# Side-chain swaps in a minibinder against a SnoaL-like protein

The starting design was an 80-residue minibinder set against a bacterial SnoaL-like domain-containing protein. All structures and effects on binding described here were computed, and none was tested by experiment.

Target sequence: MSRKEITKHFLTLCAKGDSREAFKLYASENLKHHNAYFKGDAETLMLAMEESHKQTPNKVFEIQRALEDGDTVAVHSRIVQGDQELAVMHIAKFEENKIVELWDFGQAVPKDIINENGMF

Starting design: GEKDVVPVPRREDEDGTLIYLVVDKKPIDVDEEEIKAEVREALGGPDNVRFGWLSAPVPENATEEELKELFTEILKRAAL

This is the structural model for those sequences.
């Protein structure tokens, strides 16, 4: 599998509530996470995703596009969770075929968005 | 104090592991290993506990219901 395919599958598993499997398959134990709300260790992110699924189990996860350049993959996605719609970028950095660093940037999609092209 | 650690509702995993997600106004100074050791000692057995650490501006004198709502909102920030 390419790094792009790995990243897509990792995120898809997380969206389905299978974050433990996703991390077991594809994440370094020492993965560094970048997010404004969570401590940057792999354990925190994995547990938060698992709990998020338990509280909001019927997430919509739609990959819009994905780009791979060397050891880095960027994935642009639409996420719906509860009554919240998000435009999210995930950036994964690899060593071999394991994710060692992960960024996520989310922006809420306004109900009355002025941009006629939206965020997707 | 200045370093407020607000535990969120624990849950038990299907394997019997107790899971805590801890909300802290200032998370960088938390000694994780010390807290894990204290919880393990209080439970009187093997370390069957896992921790995640979340950061949020906890309202002054937040009620239990307000803390639950805050926790739910923070979890949406996991971006999955």
């Amino acid at each position: 599998m390419s790094r792009k395919e790995i990243t897509k599958h990792f995120l898809t598993l997380c969206a389905k509530g299978d974050s433990r499997e996703a991390f077991k398959l594809y994440a370094s134990e020492n993965l560094k996470h970048h997010n404004a709300y969570f401590k940057g260790d792999a354990e925190t992110l994995m547990l938060a995703m698992e709990e998020s699924h338990k509280q909001t189990p019927n997430k919509v996860f739609e990959i819009q596009r994905a780009l791979e350049d060397g050891d880095t993959v960027a994935v642009h996605s639409r996420i719906v969770q509860g009554d919240q719609e998000l435009a999210v970028m995930h950036i994964a950095k690899f060593e071999e075929n394991k994710i060692v660093e992960l960024w996520d940037f989310g922006q809420a999609v306004p109900k009355d968005i002025i941009n006629e092209n939206g965020m997707f | 104090g200045e370093k407020d650690v607000v535990p969120v509702p624990r849950r038990e995993d299907e394997d019997g592991t107790l899971i805590y997600l801890v909300v802290d106004k200032k998370p960088i100074d938390v000694d994780e290993e010390e807290i894990k050791a204290e919880v393990r000692e209080a439970l009187g057995g093997p370390d069957n506990v896992r921790f995640g650490w979340l950061s949020a501006p906890v309202p002054e004198n937040a009620t239990e219901e307000e803390l639950k709502e805050l926790f739910t909102e923070i979890l949406k920030r996991a971006a999955l």

The binder's third strand paired with a target loop, through backbone hydrogen bonds from Trp53 and Ser55 to target Lys39 and Tyr37. Its second helix laid Leu75 against target Ala48, Glu51 and Ser52. At the end of the binder, Leu80 sat among target Leu11, Cys14, Ala15, Phe61, Ile79 and His90. Binder Arg11, Glu32 and Arg50 added salt bridges.

Each round began from the best design so far, called the working design.

## Round 1: Arg50Lys and Phe51Ala

Both swaps fell in the third strand. Binder Arg50 had formed a salt bridge with target Glu43 and rested on target Leu47, while binder Phe51 only grazed the target. Predicted binding was reduced, and the starting design was kept. The variant could not be placed reliably on the target, so there were no contacts to interpret, and neither swap could be blamed alone.

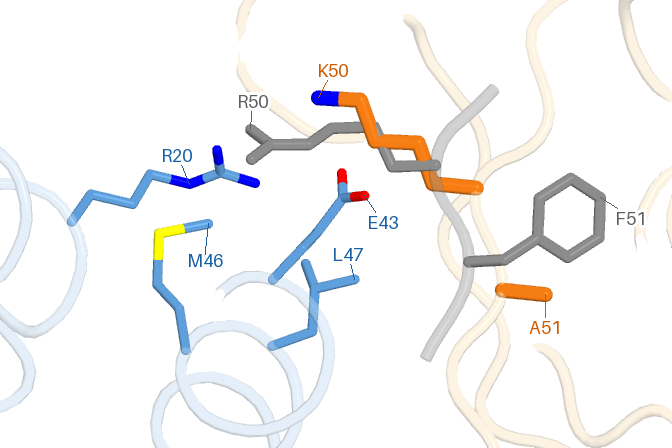
Arg50Lys and Phe51Ala, with old side chains in gray, new ones in orange, and target Arg20, Glu43, Met46 and Leu47 in blue. Throughout, dashed lines are the polar contacts of just the one model drawn; the text goes by what most predictions agree on, which may be fewer bonds.

## Round 2: Asp24Leu

Asp24, in the binder's second strand, had made no consistent contact with the target. With leucine there, predicted binding was far stronger, and this became the working design. Leu24 made no consistent contact either, and binder Ile74 lost its contact with target Phe38, so the interface did not explain the gain. Leucine suits a strand better than aspartate and may have steadied the binder's own fold.

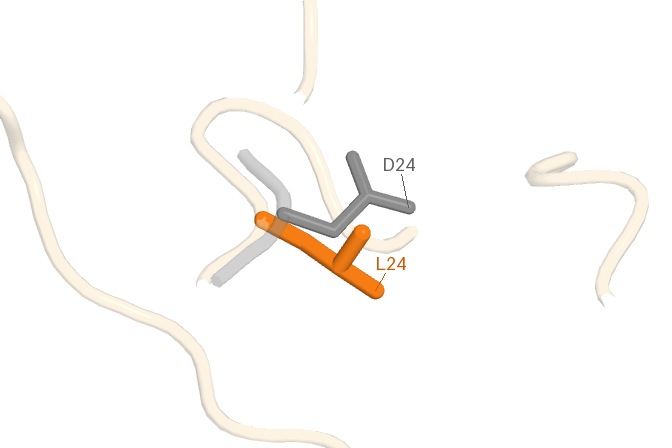
Asp24Leu, with no target residue near enough to be drawn.

## Round 3: Trp53Phe

Binder Trp53 had lain against target Lys39 and made backbone hydrogen bonds to that residue and target Thr44. Phenylalanine left predicted binding essentially unchanged, and tryptophan stayed. Phe53 kept all those interactions, although binder Leu75 lost a contact with target Gln55. Position 53 probably worked largely through its backbone, with either aromatic ring supplying enough packing.

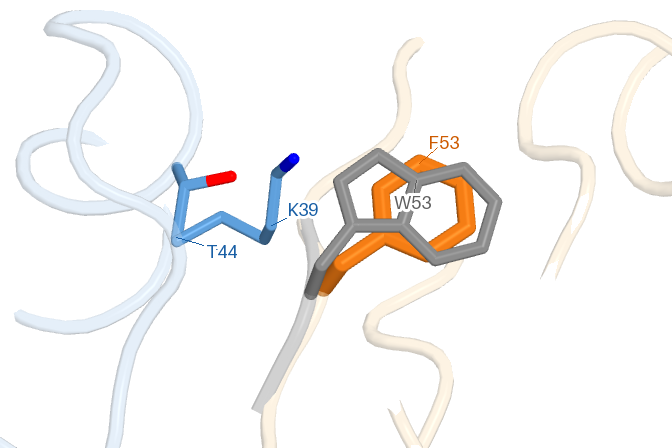
Trp53Phe beside target Lys39 and Thr44.

## Round 4: Asp13Thr and Ala79Tyr

In the working design, first-strand Asp13 formed a salt bridge with target Arg20. Ala79, in the binder's tail, touched target Asp104 and hydrogen-bonded through its backbone to target His90. The pair of swaps was computed to be unfavorable and was dropped.

Thr13 only brushed target Arg20, whereas Tyr79 kept the backbone bond and spread over target Leu86, Val88, Asp104, Phe105 and Gly106. The lost salt bridge was a plausible cause, but this round did not separate the swaps.

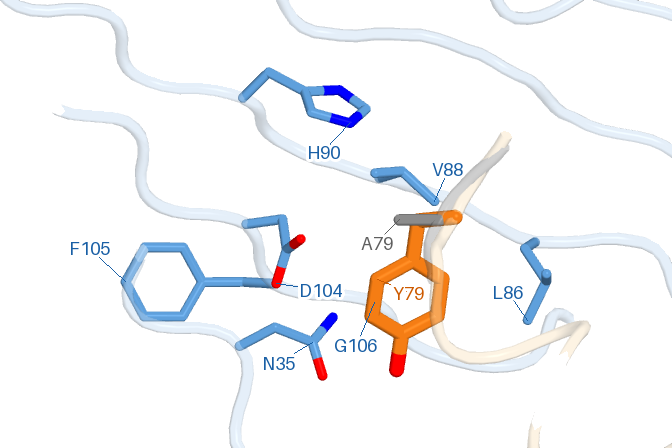
Ala79Tyr among target Asn35, Leu86, Val88, His90, Asp104, Phe105 and Gly106.

## Round 5: Leu21Phe

From the binder's second strand, Leu21 had touched Leu47 and Glu51 on a target helix. The phenylalanine variant was predicted to bind better, and the swap joined Asp24Leu in the working design. Phe21 kept both contacts and also reached target Ala48. Elsewhere, binder Glu73 gained a hydrogen bond to target Gln84, and binder Ile74 returned to target Phe38. The broader ring may have covered the helix's nonpolar face more fully.

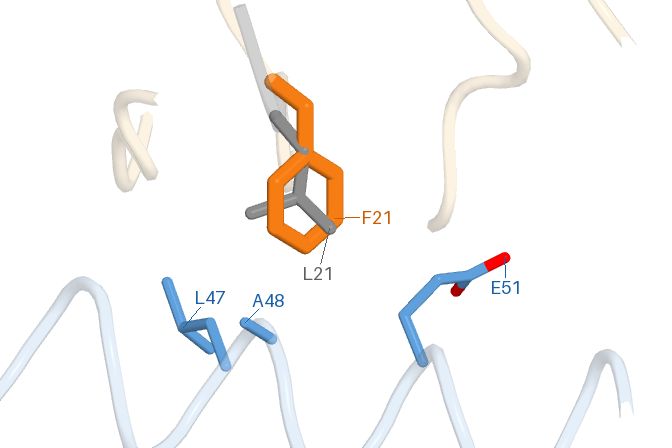
Leu21Phe next to target Leu47, Ala48 and Glu51.

## Round 6: Arg50Tyr

Tyrosine replaced binder Arg50, which had paired with target Glu43 and leaned on target Leu47, close to the like charge of target Arg20. Predicted binding was much weaker, so arginine remained. Tyr50 made only glancing contact with target Glu43 and Leu47, and binder Glu73 lost its bond to target Gln84. Added packing by binder Leu75 and Ala78 did not compensate. A rigid, neutral ring apparently suited this charged patch poorly.

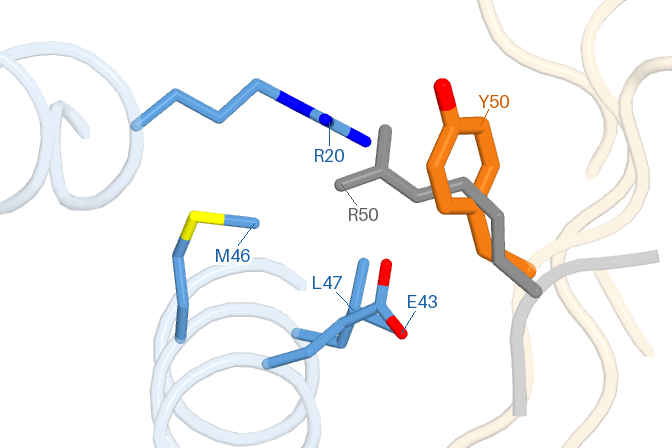
Arg50Tyr with target Arg20, Glu43, Met46 and Leu47.

## Round 7: Gly52Gln

Gly52, in the binder's third strand, had scarcely reached target Thr44 and Leu47. Glutamine was predicted to destabilize the complex severely and was not kept. Gln52 hydrogen-bonded to the backbone of target Thr44 and touched target Leu47. Binder Ile19 and Phe21 both lost contact with that leucine, and Phe21 also left target Ala48. The likely cost was placing a polar amide against a largely nonpolar surface.

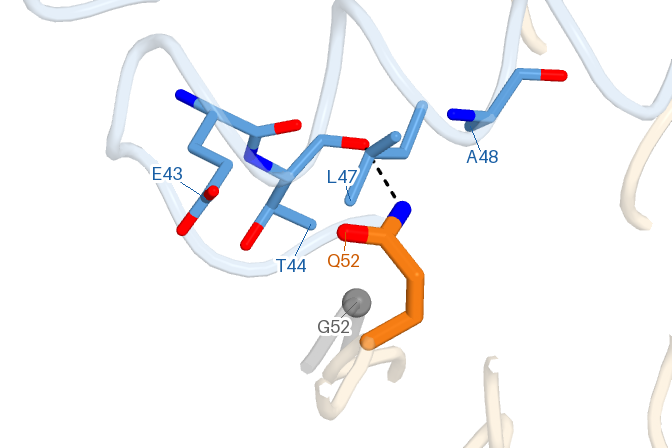
Gly52Gln near target Glu43, Thr44, Leu47 and Ala48.

## Round 8: Arg10Ala and Gly52Ile

Binder Arg10, in the first strand, had no lasting target contact, and binder Gly52 only skimmed target Thr44 and Leu47. Predicted binding was improved, and both swaps entered the working design.

Ala10 just brushed target Glu51. Ile52 nestled against target Phe38, Leu47 and Ala48, and binder Leu75 also reached that phenylalanine. Binder Ile19 and Phe21 lost the same contacts as in round 7, so those losses alone were unlikely to explain the glutamine result. A nonpolar side chain filling a nonpolar space was the simplest reading, although Gly52Ile was not tested apart from Arg10Ala.

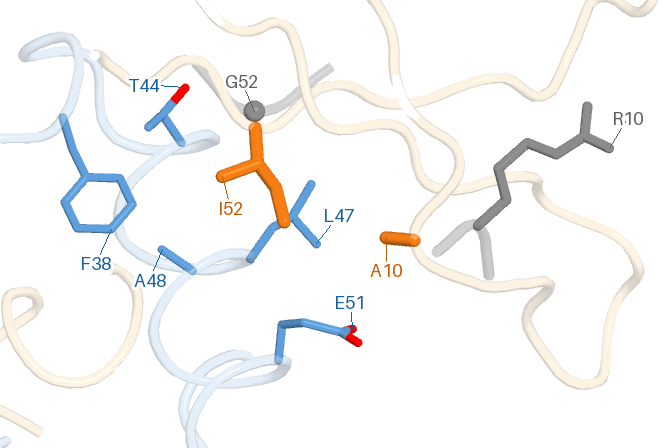
Gly52Ile and Arg10Ala with target Phe38, Thr44, Leu47, Ala48 and Glu51.

## Round 9: Arg11Met

Arg11, in the binder's first strand, had formed salt bridges with target Glu50 and Glu51, while lying against target Lys54 and near target Arg20. The methionine variant was predicted to bind worse and was set aside. Met11 touched target Gln55 instead. Among other shifts, binder Asp13 switched from target Arg20 to target Lys54, and binder Trp53 lost its bond to target Thr44. Arginine's attraction to the glutamates seemed to outweigh repulsion from its positive neighbors.

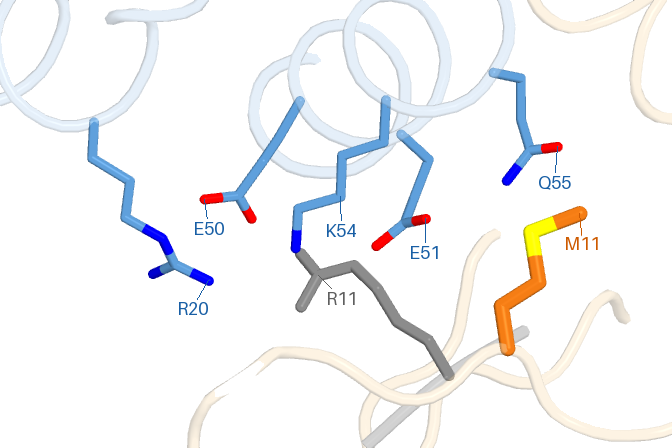
Arg11Met amid target Arg20, Glu50, Glu51, Lys54 and Gln55.

## Round 10: Ala79Tyr

Tyrosine was now tried alone at binder Ala79, which touched target Asp104 and made a backbone bond to target His90. Predicted binding stayed about level, and alanine was retained. Tyr79 again covered target Leu86, Val88 and Asp104 through Gly106. Binder Ala78 gained contact with target Met49, while binder Trp53 lost its bond to target Thr44. The extra packing brought no net benefit. This also pointed toward Asp13Thr as the liability in round 4, though the working design had since changed.

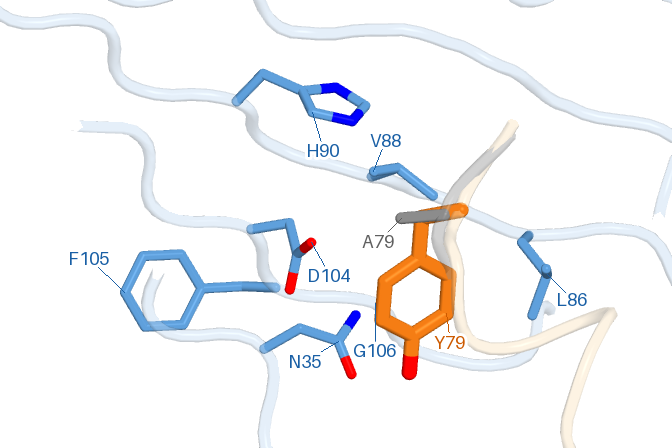
Ala79Tyr alongside target Leu86, Val88, His90 and Asp104 through Gly106.

## Round 11: Leu80Val

The binder's last residue, Leu80, had occupied the pocket lined by target Leu11, Cys14, Ala15, Phe61, Ile79 and His90. Shortening it to valine was computed to be roughly neutral, and leucine stayed. Val80 still touched target Ala15, Phe61 and His90 and gained a backbone hydrogen bond to target Lys59, while binder Leu75 reached target Gln55. These additions may have offset the less complete filling of the pocket.

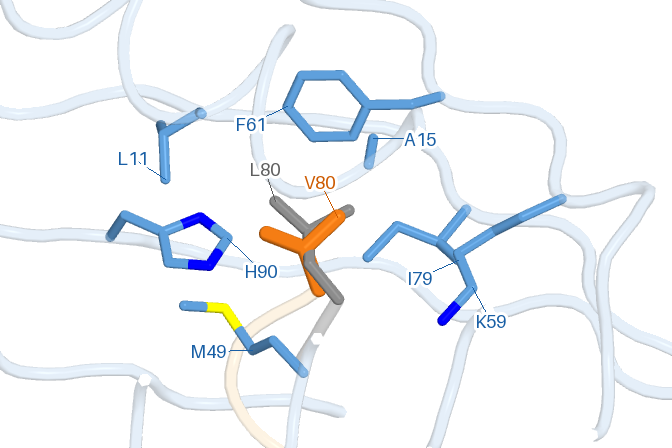
Leu80Val among target Leu11, Ala15, Met49, Lys59, Phe61, Ile79 and His90.

## Round 12: Arg11His and Thr72Tyr

Binder Arg11 had bridged to target Glu50 and Glu51, and Thr72, in the binder's second helix, had hydrogen-bonded to target Gln55. With both swapped, predicted binding was weaker, and neither was carried forward.

His11 stayed against target Lys54 but traded the salt bridges for a hydrogen bond to target Glu51. Tyr72 lay against target Gln55 without the former hydrogen bond. Loss of charge at position 11 would agree with round 9, but either swap could have contributed.

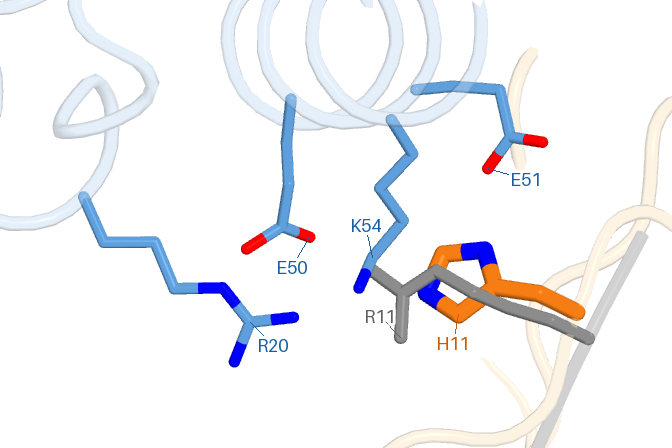
Arg11His beside target Arg20, Glu50, Glu51 and Lys54.

## Round 13: Arg50Glu

This swap reversed the charge of binder Arg50, the salt-bridge partner of target Glu43. Predicted binding was about the same, and the working design stood.

The new glutamate kept contact with target Leu47 and paired with target Arg20, though it lay near the target's own Glu50. Binder Asp13 lost its bridge to target Arg20, and binder Arg11 its bridge to target Glu50. With both charges available on the target, position 50 could apparently find a partner with either sign, which tyrosine could not. That cast some suspicion on Phe51Ala in round 1, although lysine was never tried alone.

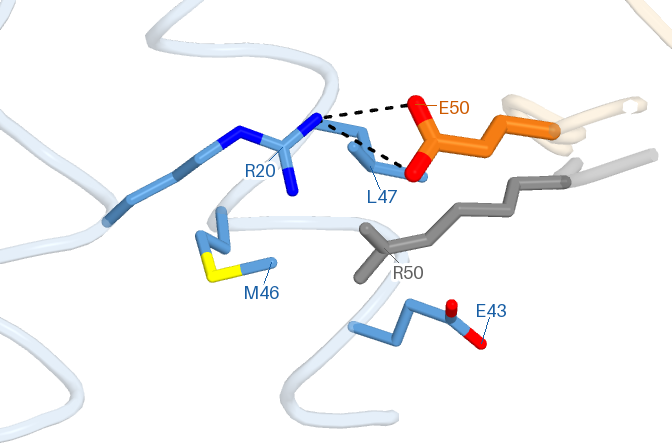
Arg50Glu near target Arg20, Glu43, Met46 and Leu47.

## Round 14: Arg77Leu

Arg77, in the binder's second helix, had rested on target Tyr37 and made a backbone hydrogen bond to target Asn35. Leucine was predicted to destabilize the complex and was discarded. Leu77 made neither interaction and only grazed target Gln84 and Leu86. The long arginine side chain probably lay along the tyrosine ring and helped position the backbone, a role the shorter, branched leucine did not fill.

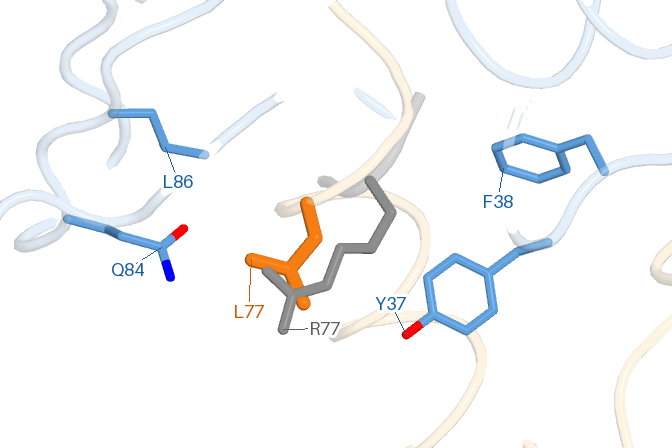
Arg77Leu with target Tyr37, Phe38, Gln84 and Leu86.

## Round 15: Ala79Phe

Binder Ala79, beside target Asp104 and bonded to target His90, was changed to phenylalanine. There was no appreciable change in predicted binding, so alanine remained. Phe79 kept the backbone bond and touched target Leu86, Val88, Asp104 and Gly106, and binder Ala78 again reached target Met49. The site appeared to accommodate a ring, with or without a hydroxyl, but not to reward it.

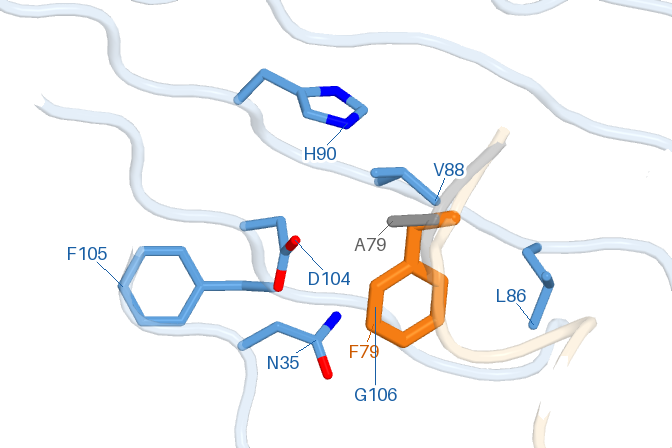
Ala79Phe among target Asn35, Leu86, Val88, His90 and Asp104 through Gly106.

## Round 16: Leu75His

Binder Leu75 had sat against target Phe38, Ala48, Glu51 and Ser52, with a backbone hydrogen bond to the serine. Histidine was computed to be unfavorable, and leucine was kept. Of those partners, His75 retained only target Ser52, through packing and a hydrogen bond. Binder Lys76 also left target Thr56, and binder Arg77 lost its bond to target Asn35. The polar ring likely fitted the nonpolar patch poorly and loosened this end of the helix.

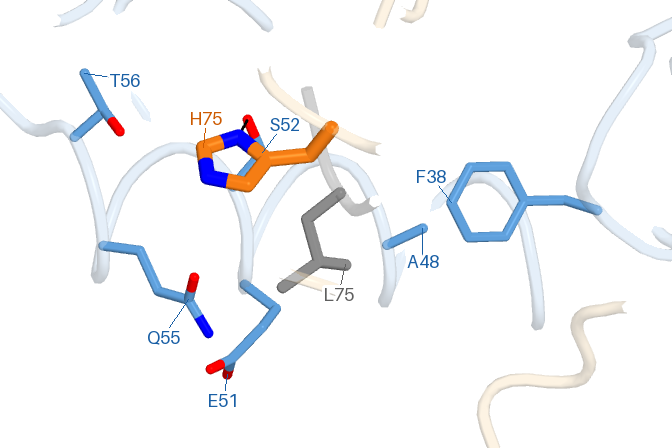
Leu75His next to target Phe38, Ala48, Glu51, Ser52, Gln55 and Thr56.

## Round 17: Leu80Met

Methionine replaced binder Leu80 in the pocket around target Phe61, Ile79 and His90. Predicted binding was reduced, and the swap was dropped. Met80 kept the other pocket contacts but lost target His90, and binder Lys76 lost target Thr56. Because leucine and valine both touched that histidine, the pocket may have preferred a branched side chain to a longer, more flexible one.

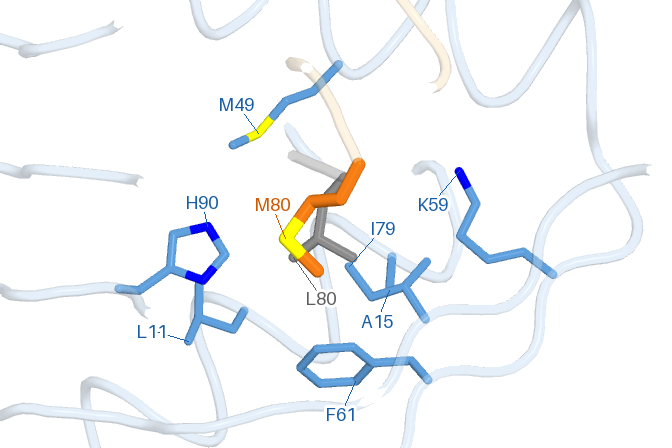
Leu80Met amid target Leu11, Ala15, Met49, Lys59, Phe61, Ile79 and His90.

## Round 18: Ile52Glu and Arg77Gly

Binder Ile52 had contacted target Phe38, Leu47 and Ala48, while binder Arg77 engaged target Tyr37 and Asn35. The double variant was predicted to bind far worse and was not kept. No dependable bound arrangement emerged, so contacts could not explain the result. A charge in a nonpolar patch and a helix-weakening glycine were both plausible causes, in line with rounds 7 and 14, but their shares were unknown.

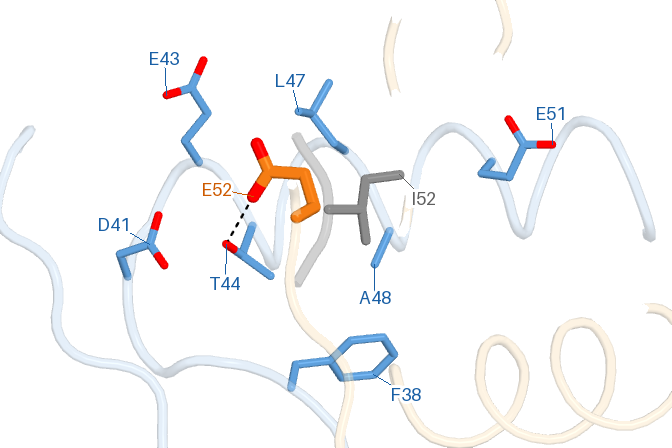
Ile52Glu with target Phe38, Asp41, Glu43, Thr44, Leu47, Ala48 and Glu51.

## The final design

The best design overall came from round 8 and carried Arg10Ala, Leu21Phe, Asp24Leu and Gly52Ile. It was predicted to bind far better than the start, and its interface was modeled with confidence.

Final sequence: GEKDVVPVPAREDEDGTLIYFVVLKKPIDVDEEEIKAEVREALGGPDNVRFIWLSAPVPENATEEELKELFTEILKRAAL

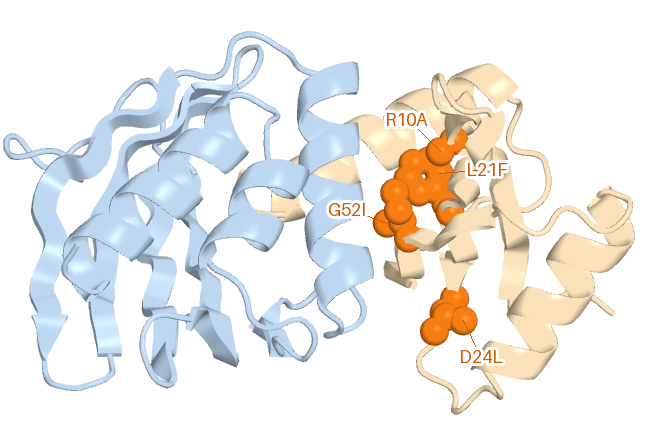
The whole final complex, with the target in pale blue, the binder in pale orange, and side chains that differ from the start as orange spheres.

## What this target wants from a binder

The predictions favored a binder strand paired with the target loop at Tyr37 and Lys39, and nonpolar cover over target Phe38, Leu47 and Ala48. On the binder, that meant leucine at 75 and, probably, isoleucine at 52, with phenylalanine at 21 against the same target helix. The pocket around target Phe61 favored branched leucine or valine at binder position 80. Leucine at binder position 24 gave a large predicted gain without consistently touching the target.

Around this center, the predictions favored binder Arg11 facing target Glu50 and Glu51, binder Arg77 along target Tyr37, and a salt-bridging arginine or glutamate at binder position 50. Less certainly, they favored binder Asp13 near target Arg20.

Within the binder, they argued against polar side chains at 52 and 75, neutral replacements at 11 and 50, leucine at 77 and methionine at 80. A smaller ring at 53 or an added ring at 79 was tolerated without predicted gain.